# Reading a minibinder's interface with a four-helix bundle

The binder covers a mostly helical surface on a four-helix bundle protein from a Planctomycetota bacterium. This surface combines residues near the N terminus with a C-terminal stretch where exposed hydrophobic side chains lie among acids and arginines.

Target sequence, possibly one domain of the protein: MRCEHLVVWQRAVELVTRVYRDVEVARGESDLVRQMRSAAVSIASNIAEGCQREGDAEFAHFLSIACGSCAEVECQLRLGKRIGALRGRTLPDIIVLSQEVGWMLRALGRRVRSGNSR

Starting minibinder, 91 residues: SNIKTQAKRLVAEFQLEASPDEEELIKEAKESFSGLSKKELKFLKKAFEKQLKKVKKEAKADDGSDEEKEEFKEQIKTAKIAIEVIEELLA

Structures and binding changes alike are computed, reflecting how a prediction rates each variant's interface, and nothing is measured. Each variant is built on the running best, initially the starting design, and its replacements carry forward only if it takes that place.

## The middle of the site and its borders

The first variant combines L36→G and E74→T. Binder L36, in a loop, grazes target V96 and Q99, while E74 on helix 4 lies against target R111. The pair likely disfavors complex formation strongly, and no reliable binding pose emerges. Threonine gives up a negative charge beside an arginine and glycine may loosen the loop, so either could be responsible.

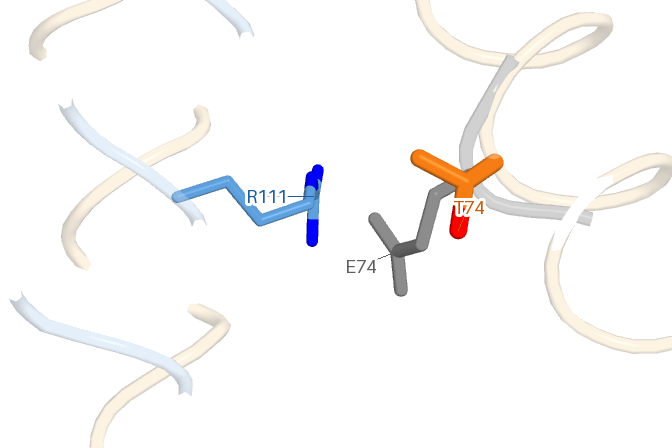
E74→T beside target R111, with the old side chain gray, the new one orange and target residues blue. Each close-up shows one of several predicted models, with close polar atoms joined by dashes; the description keeps to bonds found in a majority of the models.

Next come F48→P and E68→S. Binder F48 on helix 3 rests against target E100, W103 and M104, whereas E68 on helix 4 only brushes target H5. This variant's predicted affinity falls sharply, and its placement becomes uncertain. Proline is the likelier cause, since it removes a broad aromatic surface and cannot donate the backbone hydrogen bond that a helix needs.

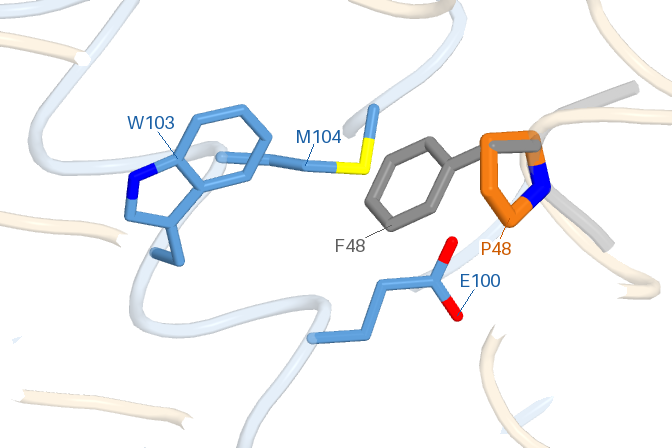
F48→P with target E100, W103 and M104.

L25→M and F48→L both keep hydrophobic character. Binder L25 on helix 2 sits against target W103 and A107, with a backbone hydrogen bond to W103, which F48 also touches. With the running best as the baseline, the pair greatly lowers predicted affinity and yields no dependable pose. Shape may matter here as much as hydrophobicity: leucine lacks phenylalanine's flat face, and methionine is more flexible than leucine.

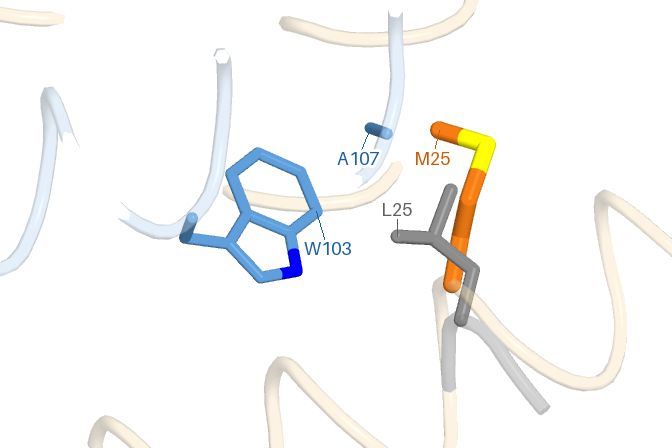
L25→M next to target W103 and A107.

Another variant pairs S32→D with L36→F. Binder S32 on helix 2 has hydrogen bonds to target R106 and, through backbone, Q99, while L36 lightly touches target V96 and Q99. Applied to the running best, these replacements disfavor binding in the model. D32 makes a salt bridge to R106 and F36 settles against V96 and Q99, but position 32 loses its bond to Q99. The new contacts may not repay that loss and the cost of stripping water from a charge.

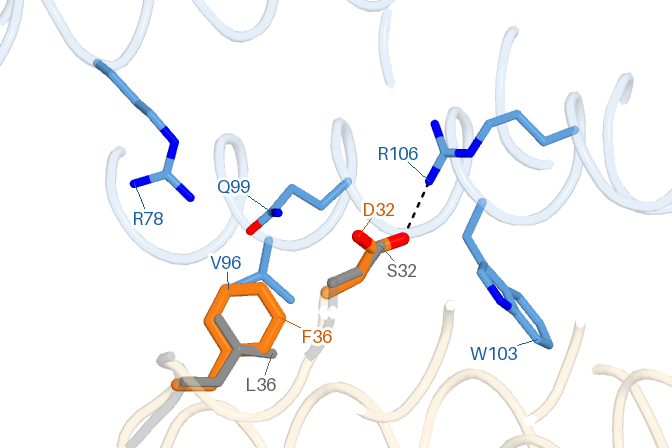
S32→D and L36→F among target R78, V96, Q99, W103 and R106.

Now take E28→R, L44→Q, E74→R and A82→L. Binder E28 forms salt bridges with target R106 and R110, and L44 covers target V96 and E100. Binder E74 meets target R111, and A82 meets target W103. Here's my read on this set: probably a large loss in affinity, with no convincing pose. Both new arginines would face positive charges, though a polar residue at 44 or crowding at 82 could also hurt.

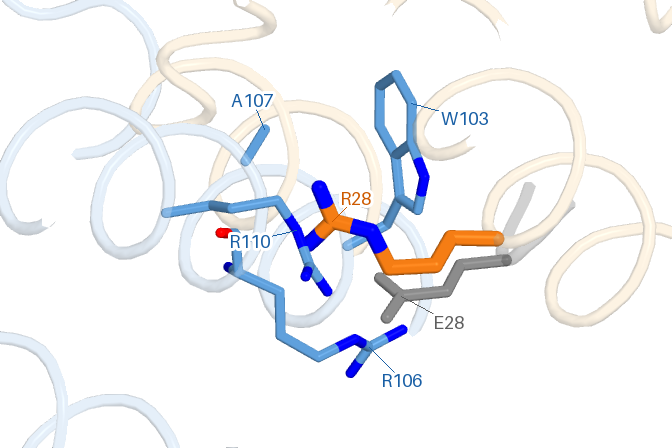
E28→R laid onto the earlier design's pose, near target W103, R106, A107 and R110.

L25→M returns with F33→M, E40→A and E74→D. Binder L25 and F33 both contact target W103, while binder E40 and E74 rest on target V96 and R111, respectively. The combination likely disfavors complex formation by a wide margin, and the model cannot place it reliably. Flexible methionines may cradle the tryptophan less well, and the shorter residues at 40 and 74 have less reach.

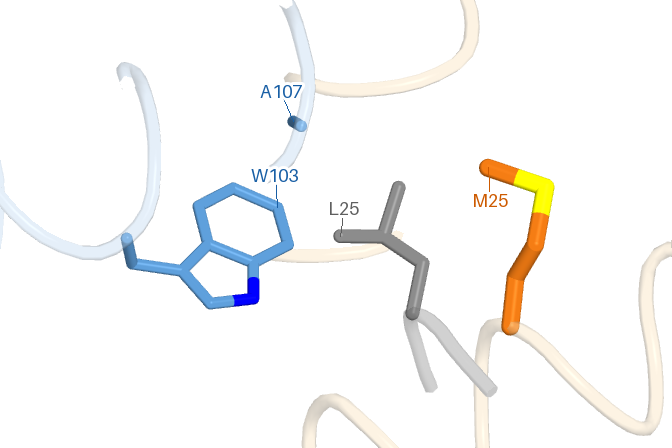
L25→M laid onto the earlier design's pose, with target W103 and A107.

L36→Y and F48→L put a ring in the binder's loop, which skims target V96 and Q99, and remove the one against target E100, W103 and M104. The variant's computed affinity drops steeply, without a trustworthy pose. Leucine at 48 has now fared badly with different partners, which casts suspicion on it without isolating it.

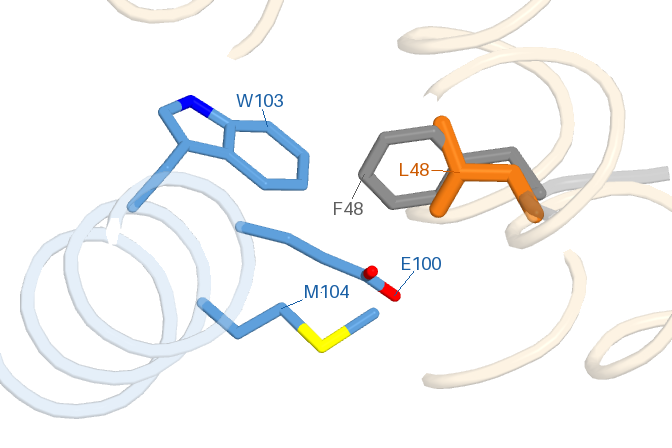
F48→L beside target E100, W103 and M104.

L36→P and F48→K alter the same binder positions, one at the fringe of target V96 and Q99, the other against target E100, W103 and M104. Relative to the running best, they lower predicted affinity drastically and leave the pose unresolved. Lysine could in principle pair with E100, but it would bring a charge into largely nonpolar surroundings. Proline may also distort the loop.

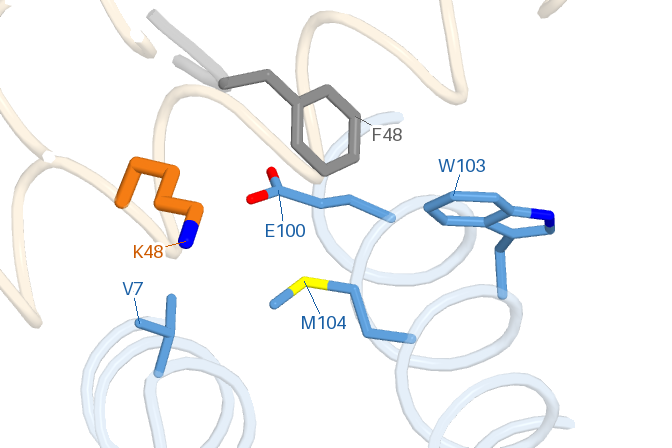
F48→K laid onto the earlier design's pose, among target V7, E100, W103 and M104.

## Along the target's N-terminal segment

K54→Q and E58→R both lie on binder helix 3, where K54 hydrogen-bonds to target Q10 and E58 barely reaches it. Applied to the running best, the pair favors binding in the prediction, and both replacements carry forward. Q54 now just grazes Q10, R58 brushes target E4, H5 and Q10, and binder Q75 loses its packing against target L6. These light contacts do not explain the gain, although trading an acid for a base near E4 may help.

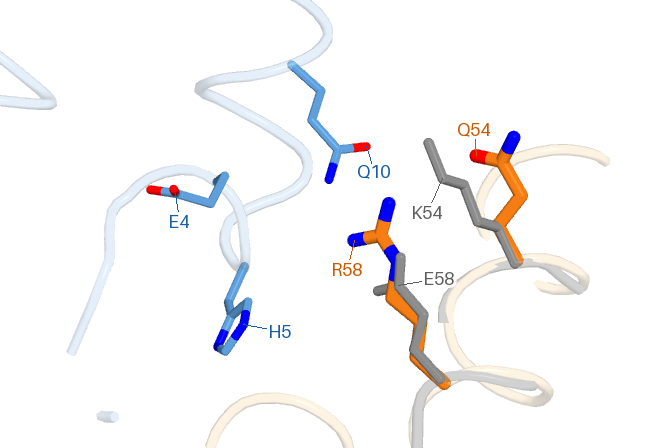
E58→R and K54→Q with target E4, H5 and Q10.

Consider E24→G with E71→R. Binder E24 lies against target R110, and E71 touches target M1 and L6 while forming a salt bridge with R111. My read is a probable large loss in affinity, as no credible pose appears. The charge reversal would turn attraction to R111 into repulsion, and glycine removes an acid beside R110 while tending to weaken a helix.

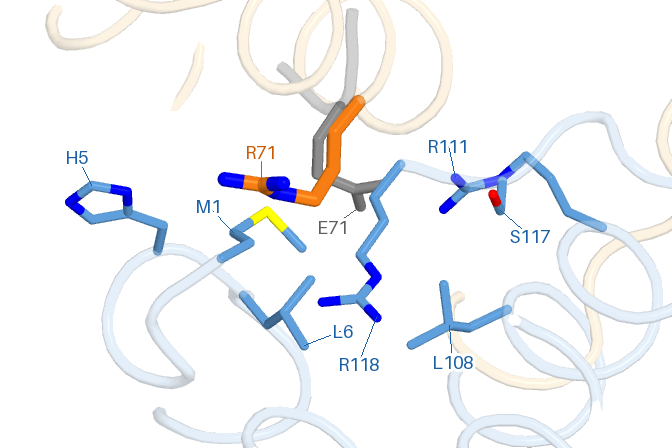
E71→R laid onto the earlier design's pose, near target M1, H5, L6, L108 and R111.

F48→V and R58→K change the binder's ring against target E100, W103 and M104 and its light contact with target E4, H5 and Q10. Together they likely disfavor complex formation heavily. V48 only skims E100, K58 still grazes E4 and Q10, and binder Q51 loses its hold on target M104. Valine appears too short to reach W103 and M104, which seems more consequential than exchanging one basic residue for another.

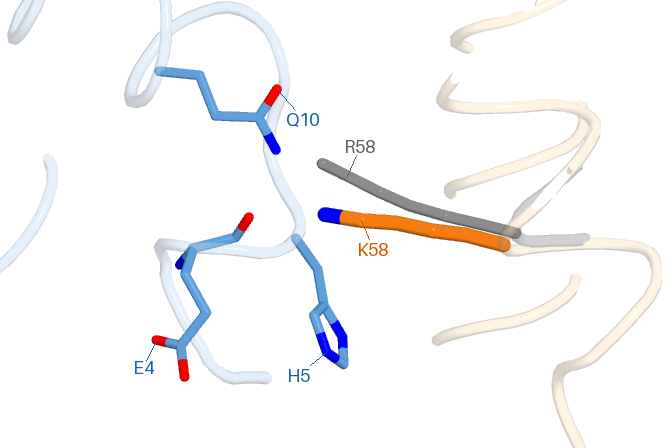
R58→K near target E4, H5 and Q10.

## Around target W103

F33→Y adds a hydroxyl to a binder ring that lies against target W103. It comes with E70→N, at a binder position with no consistent target contact. The variant's expected affinity decreases greatly, and no firm pose is found. The hydroxyl may lack room or a hydrogen-bonding partner, though an indirect effect from position 70 remains possible.

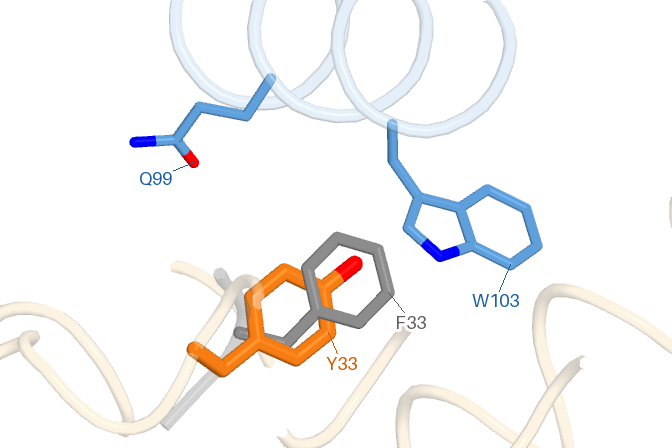
F33→Y beside target Q99 and W103.

S32→R, F33→K, L44→H and A82→K arrive together. Binder S32 bonds to target Q99 and R106, F33 and A82 flank target W103, and L44 rests on target V96 and E100. With the running best as the baseline, the set lowers modelled affinity severely and gives no reliable arrangement. Plausible costs include an arginine facing R106, lysines crowding the tryptophan and a polar ring beside V96.

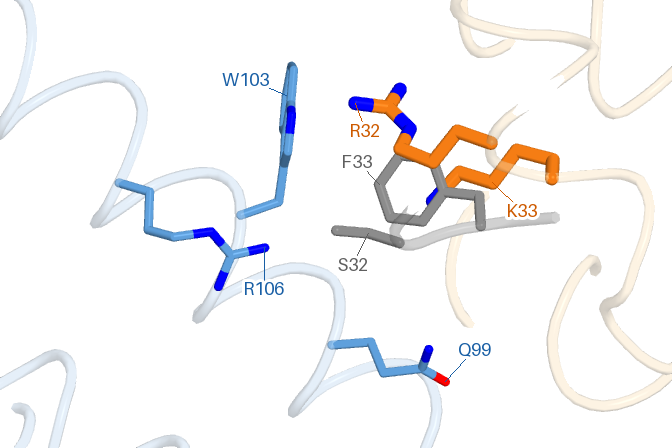
S32→R and F33→K laid onto the earlier design's pose, with target Q99, W103 and R106.

The next variant carries L25→V, E67→Q, E71→P and I81→F. Binder L25 and I81 touch target W103, E67 brushes target M1, and E71 contacts target M1, L6 and R111. Applied to the running best, these strongly disfavor predicted binding, leaving the pose in doubt. Proline removes the acid that pairs with R111 and may bend helix 4. Resizing the residues around W103 could add to the penalty.

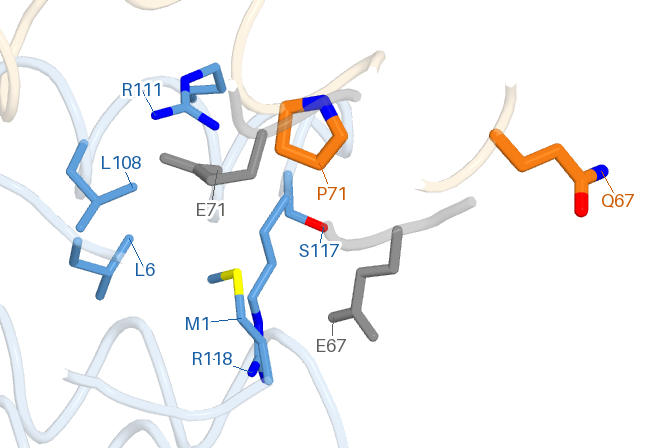
E71→P and E67→Q laid onto the earlier design's pose, near target M1, L6, L108 and R111.

## The polar and charged flanks

L25→I, F43→M, A47→S and E67→D are fairly conservative replacements. Binder L25 meets target W103 and A107, and F43 meets target D93 and V96. Binder A47 only grazes target R11 and E100, as E67 does target M1. Here's my read: probably a gain in affinity, and this variant becomes the running best.

I25 and M43 keep their predecessors' contacts, D67 brushes target R118, and binder Q75 regains target L6. The clearest addition is S47, which hydrogen-bonds to both R11 and E100. A small hydroxyl, able to donate and accept, suits this charged pair and may explain the gain, though its effect is not isolated.

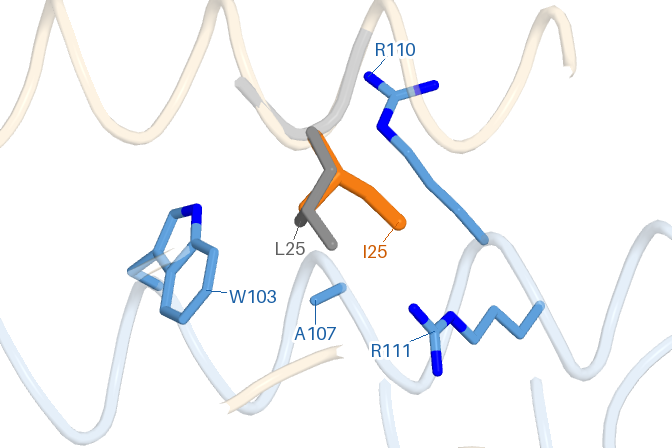
L25→I with target W103, A107, R110 and R111.

D21→Y is paired with F48→M. Binder D21 hydrogen-bonds to target S114, and F48 lies against target E100, W103 and M104. The pair likely disfavors complex formation. Y21 trades its hydrogen bond for packing on target R111, S114 and N116, while M48 keeps E100 and M104 but misses W103. Elsewhere, binder R58 gains a hydrogen bond to target H5, and binder Q54 loses one it had formed with target Q10. Losing the tryptophan contact may outweigh the extra packing at the edge.

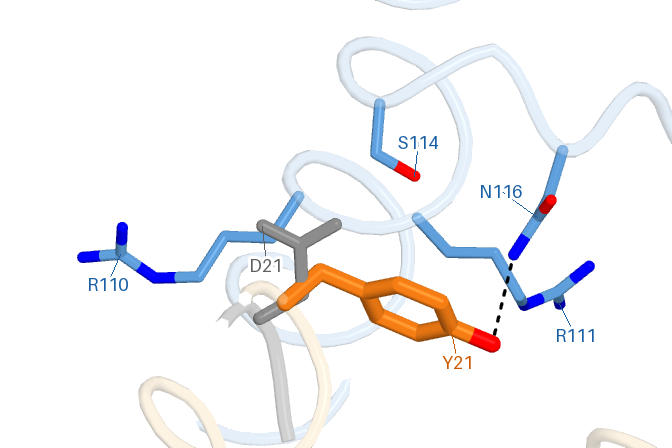
D21→Y among target R110, R111, S114 and N116.

Now come D21→M, E40→D, S47→P and E74→D. Binder D21 bonds to target S114 and S47 to target R11 and E100, while binder E40 and E74 lean on target V96 and R111. This variant's predicted affinity decreases substantially. M21 lies against target R110, R111 and S114, and D74 still touches R111, but D40 sits close to the like-charged target D93. P47 merely rests on E100, and binder Q51 and S32 lose their bonds to target E100 and Q99. Lost hydrogen bonds, repulsion and a helical proline could all contribute.

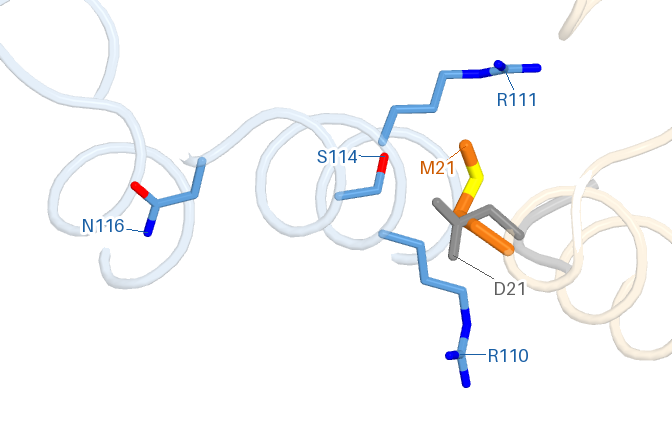
D21→M with target R110, R111, S114 and N116.

E70→K and F72→T sit on binder helix 4, where E70 now skims target N116 and F72 scarcely touches target H5. With the running best as the baseline, the pair raises predicted affinity, and both are kept. K70 only brushes target R118, but T72 hydrogen-bonds to H5. Binder E68 gains a salt bridge to target R2 and hydrogen bonds involving backbone with R2 and H5, while binder R58 loses one to the backbone of target E4. A smaller, polar residue at 72 may let the target's N terminus settle closer, though K70 could share the credit.

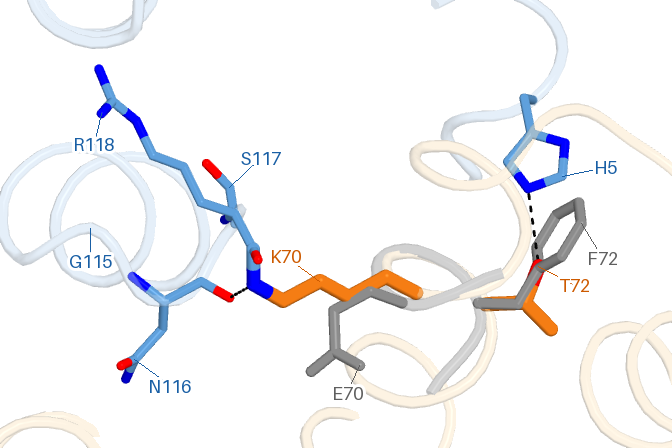
E70→K and F72→T near target H5, G115, N116, S117 and R118.

## The interface as a whole

That variant is the best overall, carrying L25→I, F43→M, A47→S, K54→Q, E58→R, E67→D, E70→K and F72→T. It is predicted to bind far better than the start, with a confidently modelled interface.

Final binder sequence: SNIKTQAKRLVAEFQLEASPDEEEIIKEAKESFSGLSKKELKMLKKSFEKQLKQVKKRAKADDGSDDEKKETKEQIKTAKIAIEVIEELLA

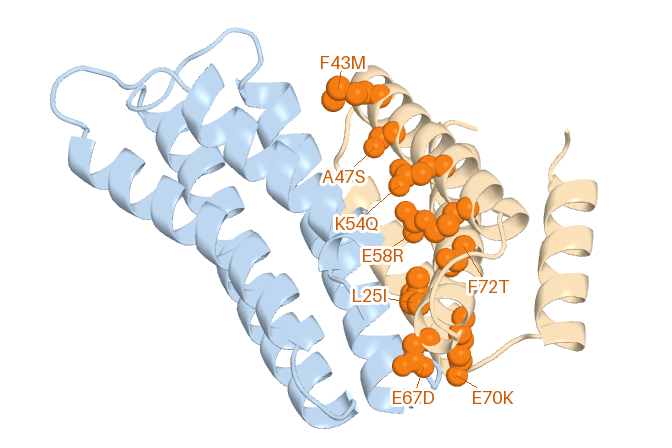
The whole final complex, with the target pale blue, the binder pale orange and side chains that differ from the start as orange spheres.

Because replacements always come in groups, preferences at individual positions are inferences. The predictions favor a close nonpolar fit around target W103, supplied by binder I25, A29, F33, F48, I81 and A82, together with T78. Phenylalanine at 48 is the best-supported preference, since every variant replacing it has lower predicted affinity. Binder M43 and L44 extend the packing over target V96.

Around this center, the predictions favor well-placed polar groups. Binder E24, E28, E71 and E74 face target R110 and R111, and binder D21 bonds to target S114. Small hydroxyls suit binder positions 32, 47 and 72, serving target R106, the R11 and E100 pair, and H5, respectively. Binder Q51 bonds to target E100, while Q54, R58, E68 and Q75 hold the target's N-terminal segment.

The predictions argue against helical prolines, positive charges facing R106, R110 or R111, an acid close to target D93, and charges beside W103. They also give no support to trading an existing hydrogen bond for extra bulk at the edge.